A lone tryptophan, set in a loop beside a largely helical surface, marks the edge of the site studied here on the DabB protein from Mongoliitalea. The binder was a 75-residue miniprotein that faced this site with its strands and a connecting loop.

Target sequence: MSSRRNFIRNVALGSTLVAMPHVTFAGRSEQPMIHQVFFWLNQEVDVQEFIQEAQILSRIDTVKRFYIGTPAATVERDVIDSSYSIACTFFFDSVADEQKYQVDPQHLAFIERNSNKWSKVVVYDFTI

Starting binder sequence: MVVFRDARARVDVFKQEEDGRDYYVFRMDYADGLSEEEIRRIARRAVRDYLGGDREQRMLIPKNLGTAFAIVEVQ

Folding the sequences together gives this model.
């Protein structure tokens, strides 16, 4: 999923754009973003307990919105990857706020208590 | 703030406060293939270079995440 080169590319400085008609990526000083995380949990892990443990993440100051769930029962299609156990979606006002989230004591505590419960994590970070 | 970077790893430092006590978190983002020993060595060096001296640190090295943390209390 991830590659070594993509690891470095996720550092964003906003934009090199100098002007745009009505909405600019450079014109938004904080550059809001979505942080999406998909977990593949080990077979013995109680999914509802994991969801309950993860609720603490929604209380971190920089997290503006938080959604957590399991694969929806949509019809199967080849473009749908429903192999994950848990999907989380976080809204941040900026990349800097996501960085503060990553080092927040509650996030560190969550990681310390729960990182042995998954075998795979995929993350998508994108600006809006 | 970035305090270390090479082809395989990057360390950023964050000053934090909890319950009136200051501490630093050194977040290390690294490429696949680094051993735990290499992660600890890079983190220890980053801490020493930034804060000076040999400091007591707590390491959190979660598997399957590509990120590790060194946590150092300010005295």
């Amino acid at each position: 999923m991830s590659s070594r080169r993509n690891f470095i590319r996720n550092v964003a400085l906003g934009s090199t754009l100098v002007a745009m008609p009505h909405v600019t990526f450079a014109g938004r000083s904080e550059q809001p973003m979505i942080h999406q995380v998909f977990f593949w949990l080990n077979q013995e892990v109680d999914v509802q307990e994991f969801i309950q443990e993860a609720q603490i993440l929604s209380r971190i100051d920089t997290v503006k919105r938080f959604y957590i769930g399991t694969p929806a029962a949509t019809v199967e299609r080849d473009v749908i990857d429903s192999s994950y156990s848990i999907a989380c979606t976080f809204f941040f006002d900026s990349v800097a706020d996501e960085q503060k989230y990553q080092v927040d004591p509650q996030h560190l505590a969550f990681i310390e208590r729960n990182s042995n419960k998954w075998s795979k994590v995929v993350v998508y970070d994108f600006t809006i | 703030m970035v305090v270390f970077r090479d082809a395989r790893a990057r360390v950023d430092v964050f000053k934090q406060e909890e319950d009136g006590r200051d501490y630093y978190v050194f977040r290390m983002d690294y490429a696949d293939g680094l051993s735990e020993e290499e992660i600890r060595r890079i983190a220890r060096r980053a801490v020493r270079d930034y804060l000076g001296g040999d400091r007591e640190q707590r390491m959190l090295i979660p598997k399957n995440l590509g990120t590790a943390f060194a946590i150092v209390e300010v005295q």

Each mutant was made from the parent, meaning the best design up to that point. Structures were computed rather than measured, as was every verdict on whether binding rose, fell or held steady. Throughout, mutated residues belong to the binder, and the residues they contact belong to the target.

## Mutant 1

Asp29 was changed to Leu, Leu60 to Arg, Asn64 to Met and Phe69 to Ile. Leu60 had rested against target Leu108, Ile111 and Glu112, Asn64 against Ser119 and Phe69 against Leu108, while Asp29 had no stable contact. The modelled interface deteriorated sharply, and no reliable binding mode emerged. Placing a charge beside Leu108 and Ile111 was a plausible cause, although the mutations were not tested separately.

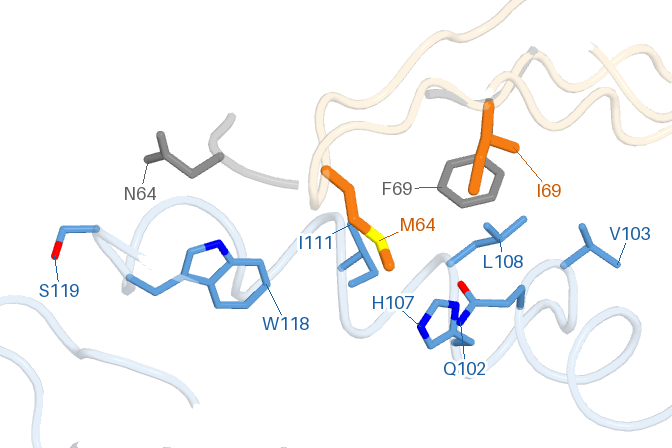
Asn64 to Met and Phe69 to Ile, overlaid on the parent's pose near target Leu108, Ile111 and Ser119, with old side chains gray, new ones orange and target residues blue. These views use one predicted model apiece and draw its polar contacts as dashes; the text counts only contacts that most of the models share.

## Mutant 2

This mutant combined Gln16 to Trp, Tyr23 to Ile and Phe69 to Lys. Gln16 had hydrogen-bonded to the backbone of target Val103, Tyr23 had grazed Pro105, and Phe69 had leaned on Leu108. A large deterioration followed, and the binder could not be placed with confidence. Lysine was probably a poor substitute for an aromatic ring against leucine, and tryptophan may have been too bulky.

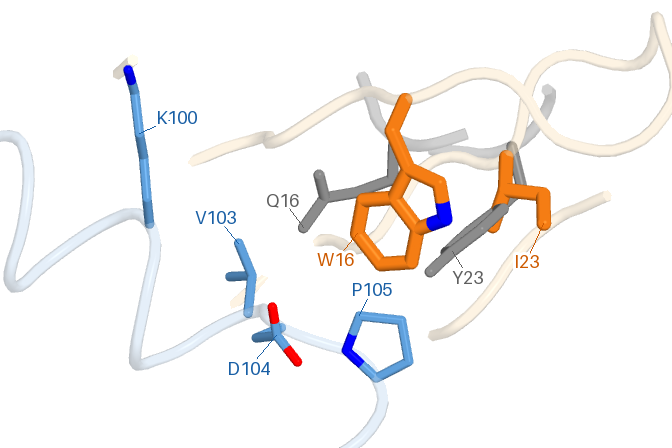
Gln16 to Trp and Tyr23 to Ile, overlaid on the parent's pose near target Val103 and Pro105.

## Mutant 3

The mutations were Arg58 to Phe, Leu65 to Glu and Ile71 to Leu. Arg58 had formed a salt bridge with target Glu112, while Leu65 had touched Ile111 and Ile71 had touched Leu108. The modelled interface deteriorated severely, leaving no trustworthy pose. Phenylalanine cannot form a salt bridge, and glutamate brings charge to a nonpolar contact, so either could have contributed.

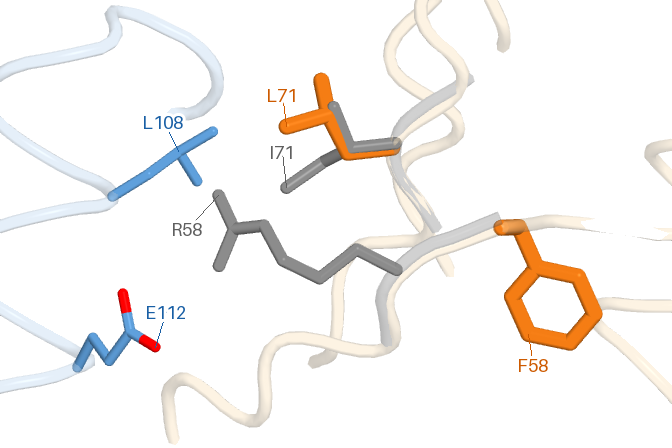
Ile71 to Leu and Arg58 to Phe, superimposed on the parent's pose beside target Leu108 and Glu112.

## Mutant 4

Leu65 to Val and Ile71 to Val shortened side chains that had contacted target Ile111 and Leu108, respectively. Arg10 to Met and Asp32 to Gln altered positions without lasting contacts. The modelled interface deteriorated. Val65 lay against Trp118, and Val71 only brushed Leu108. Binder Phe69 gained a contact with Ile111, but Leu60 lost that partner and Asn64 left Ser119. The shorter side chains may have covered the helix less snugly.

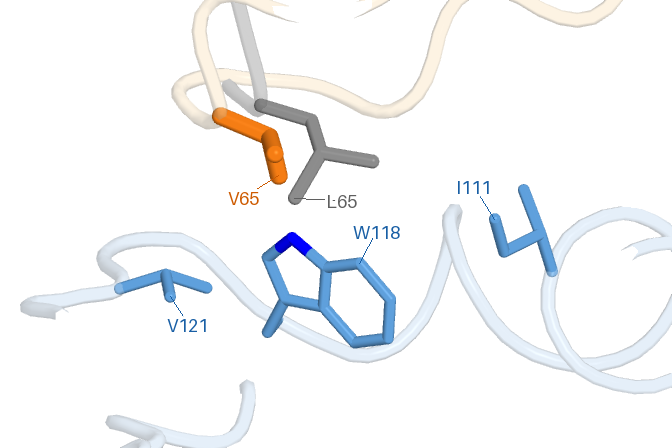
Leu65 to Val, with target Ile111, Trp118 and Val121.

## Mutant 5

Phe14 was mutated to Trp, Pro62 to Val and Phe69 to Tyr. Phe14 had covered target Gln99 and Val103, Pro62 had met Ile111, and Phe69 had met Leu108. Although both aromatic positions stayed aromatic, the modelled interface deteriorated greatly, and the binder's placement became uncertain. There may have been little room for a larger ring or an added hydroxyl, or the loop may have needed proline's rigidity.

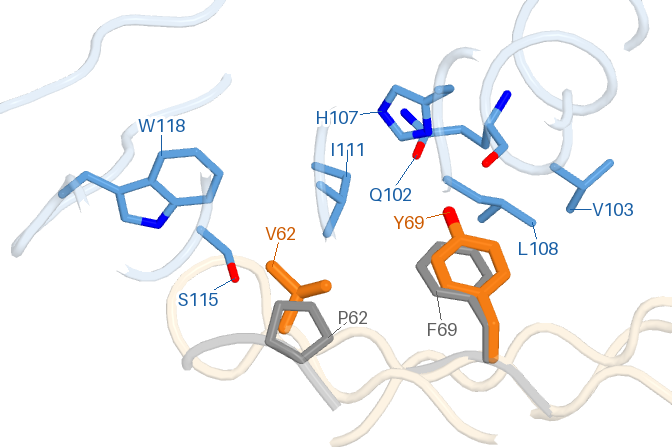
Phe69 to Tyr and Pro62 to Val, laid onto the parent's pose near target Leu108 and Ile111.

## Mutant 6

Glu18 to Ala, Tyr23 to Leu, Arg27 to His and Leu60 to Ala were introduced together. Glu18 and, faintly, Tyr23 had touched target Pro105, Arg27 had lain along Gln102, and Leu60 had spanned Leu108, Ile111 and Glu112. The result was a steep deterioration with no dependable pose. One likely contributor was alanine's inability to fill the space that Leu60 had occupied.

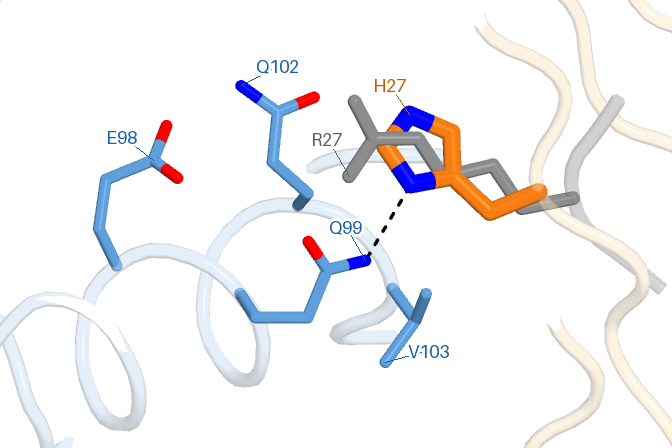
Arg27 to His, with target Gln99, Gln102 and Val103.

## Mutant 7

This mutant combined Gln16 to Val, Glu18 to Asp and Gln57 to Ile. Gln16 had hydrogen-bonded to the backbone of target Val103, Glu18 had touched Pro105, and Gln57 had no regular partner. The modelled interface improved, and this mutant became the parent. Val16 nestled against Val103 and Pro105, while Asp18 kept the Pro105 contact. Compact nonpolar packing may have suited this patch better than the hydrogen bond, though valine's effect was not isolated.

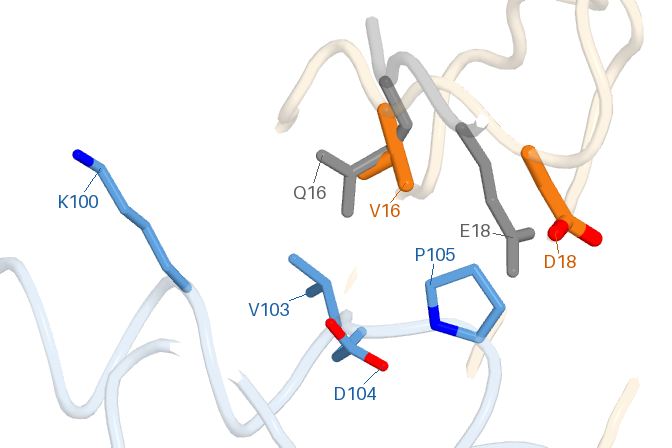
Gln16 to Val and Glu18 to Asp, with target Val103, Asp104 and Pro105.

## Mutant 8

Asp6 was changed to Leu, Phe14 to Tyr and Leu60 to Phe. Asp6 had made no stable contact, whereas Phe14 had engaged target Gln99 and Val103, and Leu60 had engaged Leu108, Ile111 and Glu112. The modelled interface deteriorated markedly, and no convincing complex was predicted. Enlarging two contact residues at once may have spoiled the fit against the helical surface.

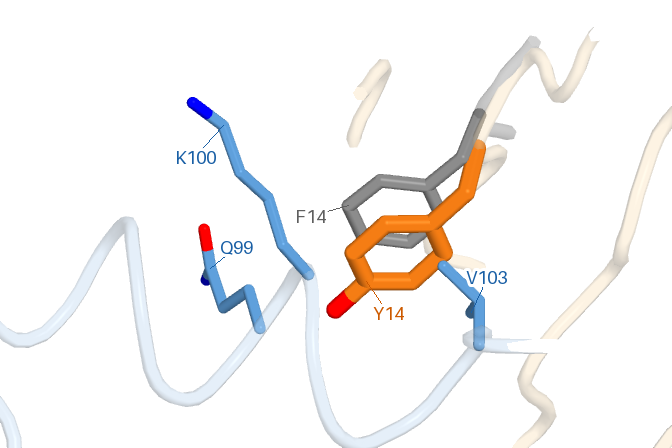
Phe14 to Tyr, overlaid on the parent's pose near target Gln99, Lys100 and Val103.

## Mutant 9

The mutations were Phe14 to Trp, Leu60 to Ile, Lys63 to Asn and Phe69 to Arg. The three hydrophobic residues had lined the target from Gln99 to Glu112, and the backbone of Lys63 had hydrogen-bonded to Trp118. Deterioration was severe, with the pose left unresolved. Arginine's charge beside target Leu108 was a possible cause, as were the altered shapes at binder positions 14 and 60.

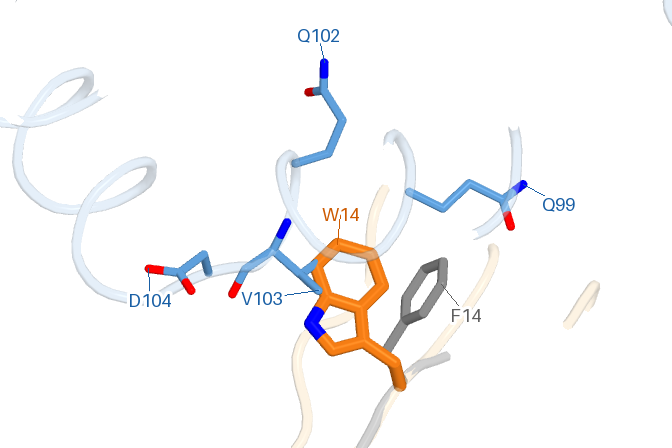
Phe14 to Trp, superimposed on the parent's pose near target Gln99, Gln102 and Val103.

## Mutant 10

Asp18 to Met was combined with Lys63 to Arg and Ile71 to Val. Asp18 had contacted target Pro105, Lys63 had bonded through its backbone to Trp118, and Ile71 had skimmed Leu108. The modelled interface deteriorated. Each new residue kept its predecessor's contact, while the binder shifted and its Leu65 reached target Val121. These contacts did not explain the decline.

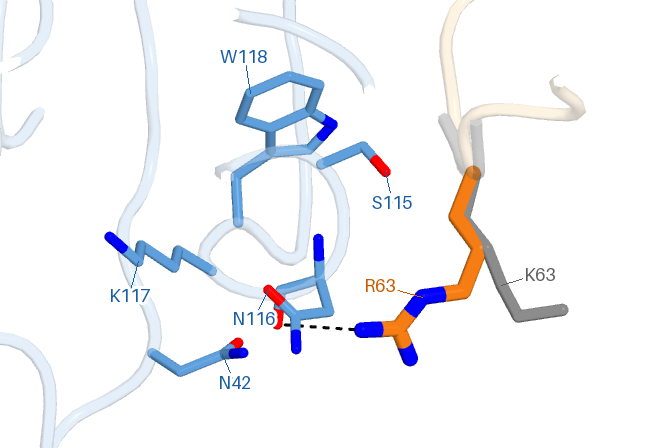
Lys63 to Arg near target Ser115, Lys117 and Trp118, with the parent laid onto the new pose.

## Mutant 11

Arg27 was mutated to Met, Ala31 to Lys and Asn64 to Gly. Arg27 had lain against target Gln102, Asn64 had hydrogen-bonded to Trp118 and Ser119, and Ala31 had no steady partner. An improvement in the modelled interface made this the new parent.

Met27 touched both Gln102 and Val103, while Gly64 merely grazed Val121. As the pose shifted, binder Leu65 moved from Ile111 to Trp118 and Val121, Val16 lost Pro105, and Leu60 lost Ile111. Methionine's uncharged chain may have suited Val103, and glycine may have let the loop resettle, but neither could be credited alone.

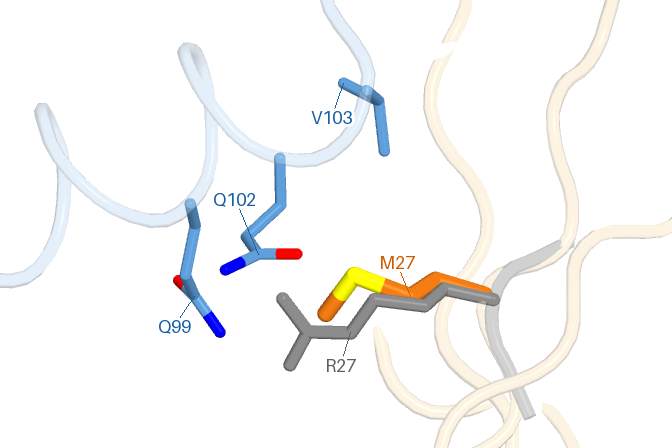
Arg27 to Met, with target Gln99, Gln102 and Val103.

## Mutant 12

This mutant carried Glu17 to Asp, Leu60 to Phe, Leu65 to Val and Ile71 to Thr. Glu17 had brushed target Pro105, Leu60 had contacted Leu108 and Glu112, Leu65 had covered Trp118 and Val121, and Ile71 had met Leu108. The modelled interface deteriorated sharply.

In a shifted pose, Phe60 added Ile111 and binder Val16 regained Pro105. However, Val65 scarcely reached Trp118, Thr71 scarcely reached Leu108, Asp17 had no stable contact, and Met27 lost Val103. Thinner packing at these positions probably outweighed anything the larger ring supplied.

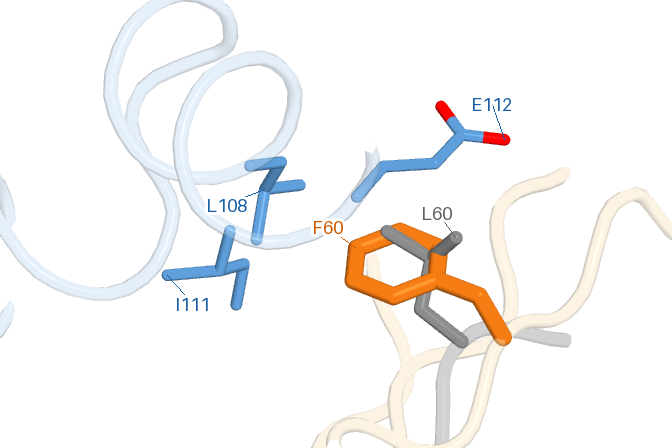
Leu60 to Phe, with target Leu108, Ile111 and Glu112.

## Mutant 13

Val16 was changed to Thr, Val25 to Phe and Leu65 to Lys. Both valines had touched target Val103, with Val25 also reaching Leu108, and Leu65 had rested on Trp118 and Val121. A large deterioration left the binder without a credible position. Two hydrophobic side chains had become polar or charged, which may have weakened packing, and phenylalanine may have crowded the middle of the interface.

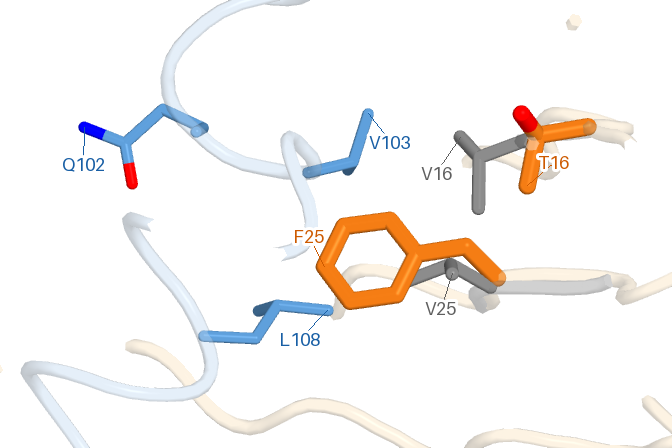
Val25 to Phe and Val16 to Thr, overlaid on the parent's pose near target Gln102, Val103 and Leu108.

## Mutant 14

The mutations were Phe14 to Gly, Glu17 to Asp and Leu60 to Gln. Phe14 had covered target Gln99 and Val103, Glu17 had grazed Pro105, and Leu60 had met Leu108 and Glu112. The modelled interface deteriorated greatly. Gly14 made no lasting contact, Asp17 brushed target Val11, and Gln60 lay against Leu108 and hydrogen-bonded to its backbone. That bond apparently could not make up for the lost hydrophobic surface.

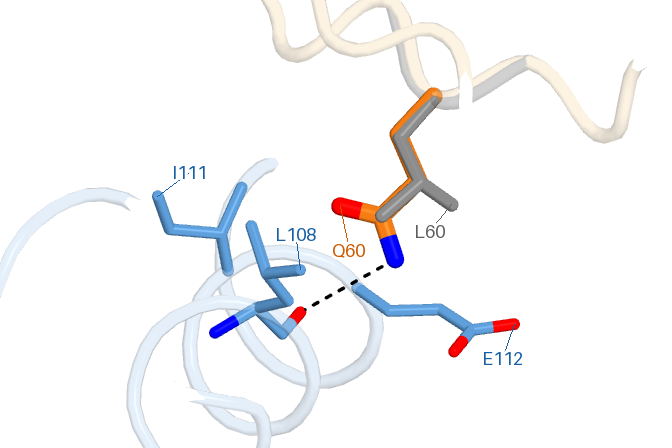
Leu60 to Gln near target Leu108, Ile111 and Glu112, with the parent laid onto the new pose.

## Mutant 15

Phe14 to Met, Asp18 to Asn and Pro62 to Leu were made together. The target partners had been Gln99 and Val103 for Phe14, Pro105 for Asp18, and Ile111 for Pro62. The modelled interface suffered a major deterioration, and its geometry could not be assigned reliably. Replacing a flat ring and a rigid proline with more flexible residues may have loosened the fit.

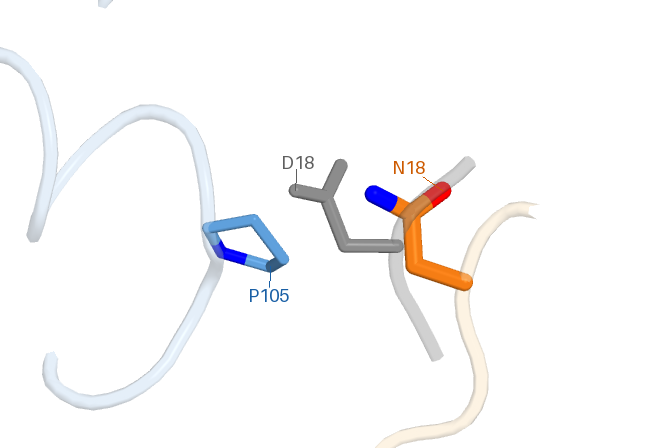
Asp18 to Asn, superimposed on the parent's pose beside target Pro105.

## Mutant 16

Met28 was mutated to Val, Asp29 to Asn, Ser35 to Thr and Met59 to Trp. None had made a persistent contact with the target. The modelled interface improved, and all four mutations were carried forward. The new residues likewise lacked steady contacts, but the pose shifted and binder Leu60 regained target Ile111. An indirect effect through the binder's fold was possible, although the contacts did not identify a cause.

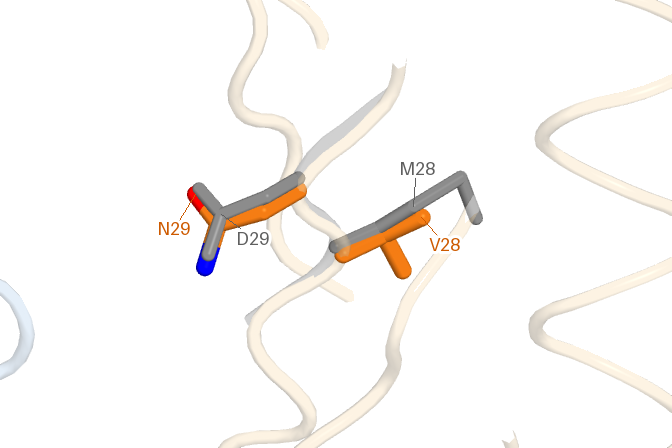
Met28 to Val and Asp29 to Asn, with no target residue near enough to be drawn.

## Mutant 17

This mutant combined Val16 to Thr, Asp18 to Ala, Val25 to Ala and Leu60 to Val. Val16 had touched target Val103 and Pro105, Asp18 had touched Pro105, Val25 had bridged Val103 and Leu108, and Leu60 had spanned Leu108, Ile111 and Glu112. The modelled interface deteriorated steeply.

Ala18 retained Pro105, but Thr16 only skimmed its partners, and both Ala25 and Val60 lost Leu108. Binder Phe69 gained Gln102 and Val103, and Ile71 closed onto Leu108. These new contacts seemingly did not replace the packing given up at the center.

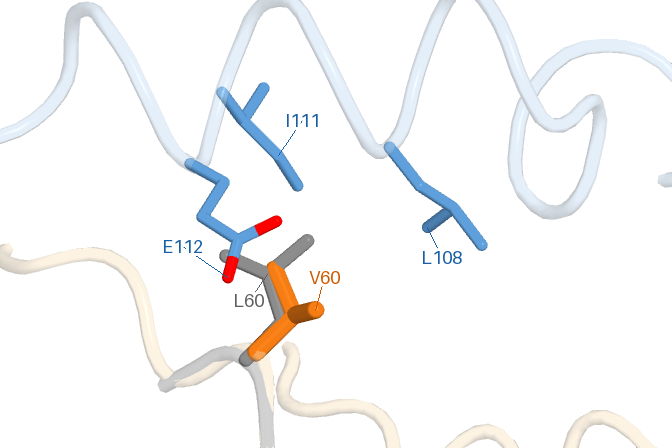
Leu60 to Val near target Leu108, Ile111 and Glu112, with the parent laid onto the new pose.

## Mutant 18

Asp12 was changed to Gln, Phe14 to Trp, Val16 to Trp and Pro62 to Met. Asp12 had lightly touched target Gln99, Phe14 and Val16 had together covered Gln99, Val103 and Pro105, and Pro62 had met Ile111. Severe deterioration followed, with no well-defined pose. Two tryptophans on the same face of one strand were probably too bulky for the space around Val103.

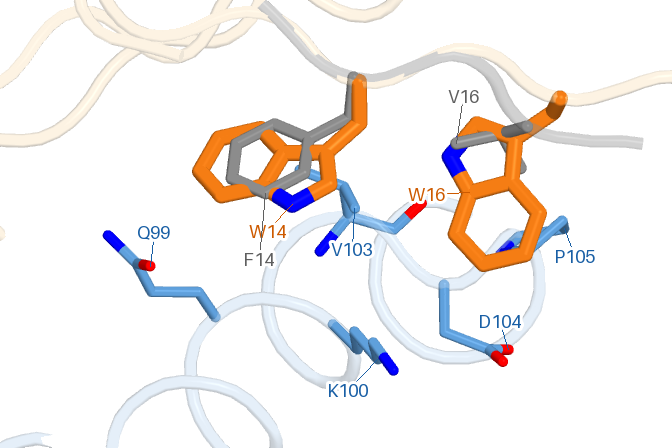
Val16 to Trp and Phe14 to Trp, overlaid on the parent's pose near target Gln99, Val103 and Pro105.

## Mutant 19

The mutations were Phe14 to Trp, Asp18 to Glu and Pro62 to Val. Phe14 had lain over target Gln99 and Val103, Asp18 beside Pro105, and Pro62 against Ile111. The modelled interface deteriorated sharply, and the binder's position was again uncertain. Mutant 5 had shared the mutations at 14 and 62, suggesting that at least one was poorly tolerated.

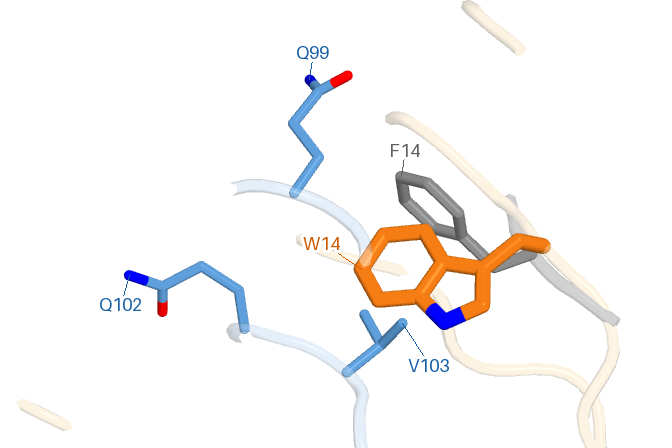
Phe14 to Trp, laid onto the parent's pose near target Gln99, Gln102 and Val103.

## The final design and the target's preferences

Mutant 16, which also carried the mutations of mutants 7 and 11, was the best design overall. Its interface was predicted with confidence and was greatly improved over the starting one.

Final binder sequence: MVVFRDARARVDVFKVEDDGRDYYVFMVNYKDGLTEEEIRRIARRAVRDYLGGDREIRWLIPKGLGTAFAIVEVQ

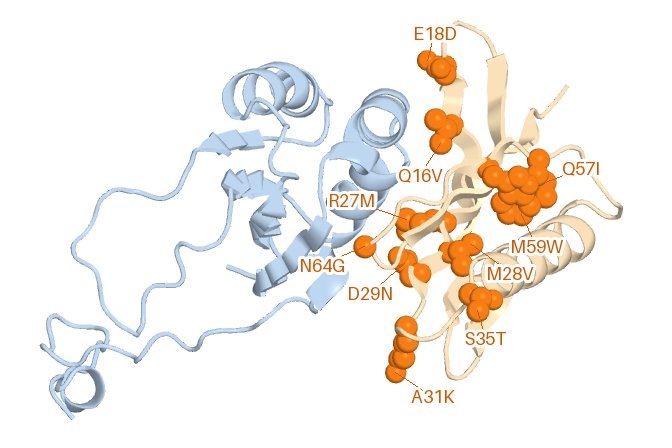
The final complex, with the target pale blue, the binder pale orange and side chains that differ from the start shown as orange spheres.

The predictions favored a closely fitted hydrophobic face over target Val103, Leu108 and Ile111. Binder Phe14, Val25, Leu60, Pro62 and Phe69 carried this face, and every mutant that altered one of them deteriorated greatly, although always with other mutations present. Around Val103, the preferred design added a compact valine at binder position 16 and an uncharged methionine at 27. At the margins, it kept Asp18 against target Pro105 and Arg58 paired with Glu112. Its loop offered a backbone hydrogen bond from position 63 to target Trp118, with glycine at 64 and a leucine at 65 long enough to reach Ile111, Trp118 and Val121.

The predictions disfavored combinations that put polar or charged groups on the hydrophobic face, added bulk at binder positions 14, 16, 25 or 60, replaced Pro62, or shortened the side chains at 25, 60, 65 or 71. They favored leaving the central side chains intact and making adjustments around them.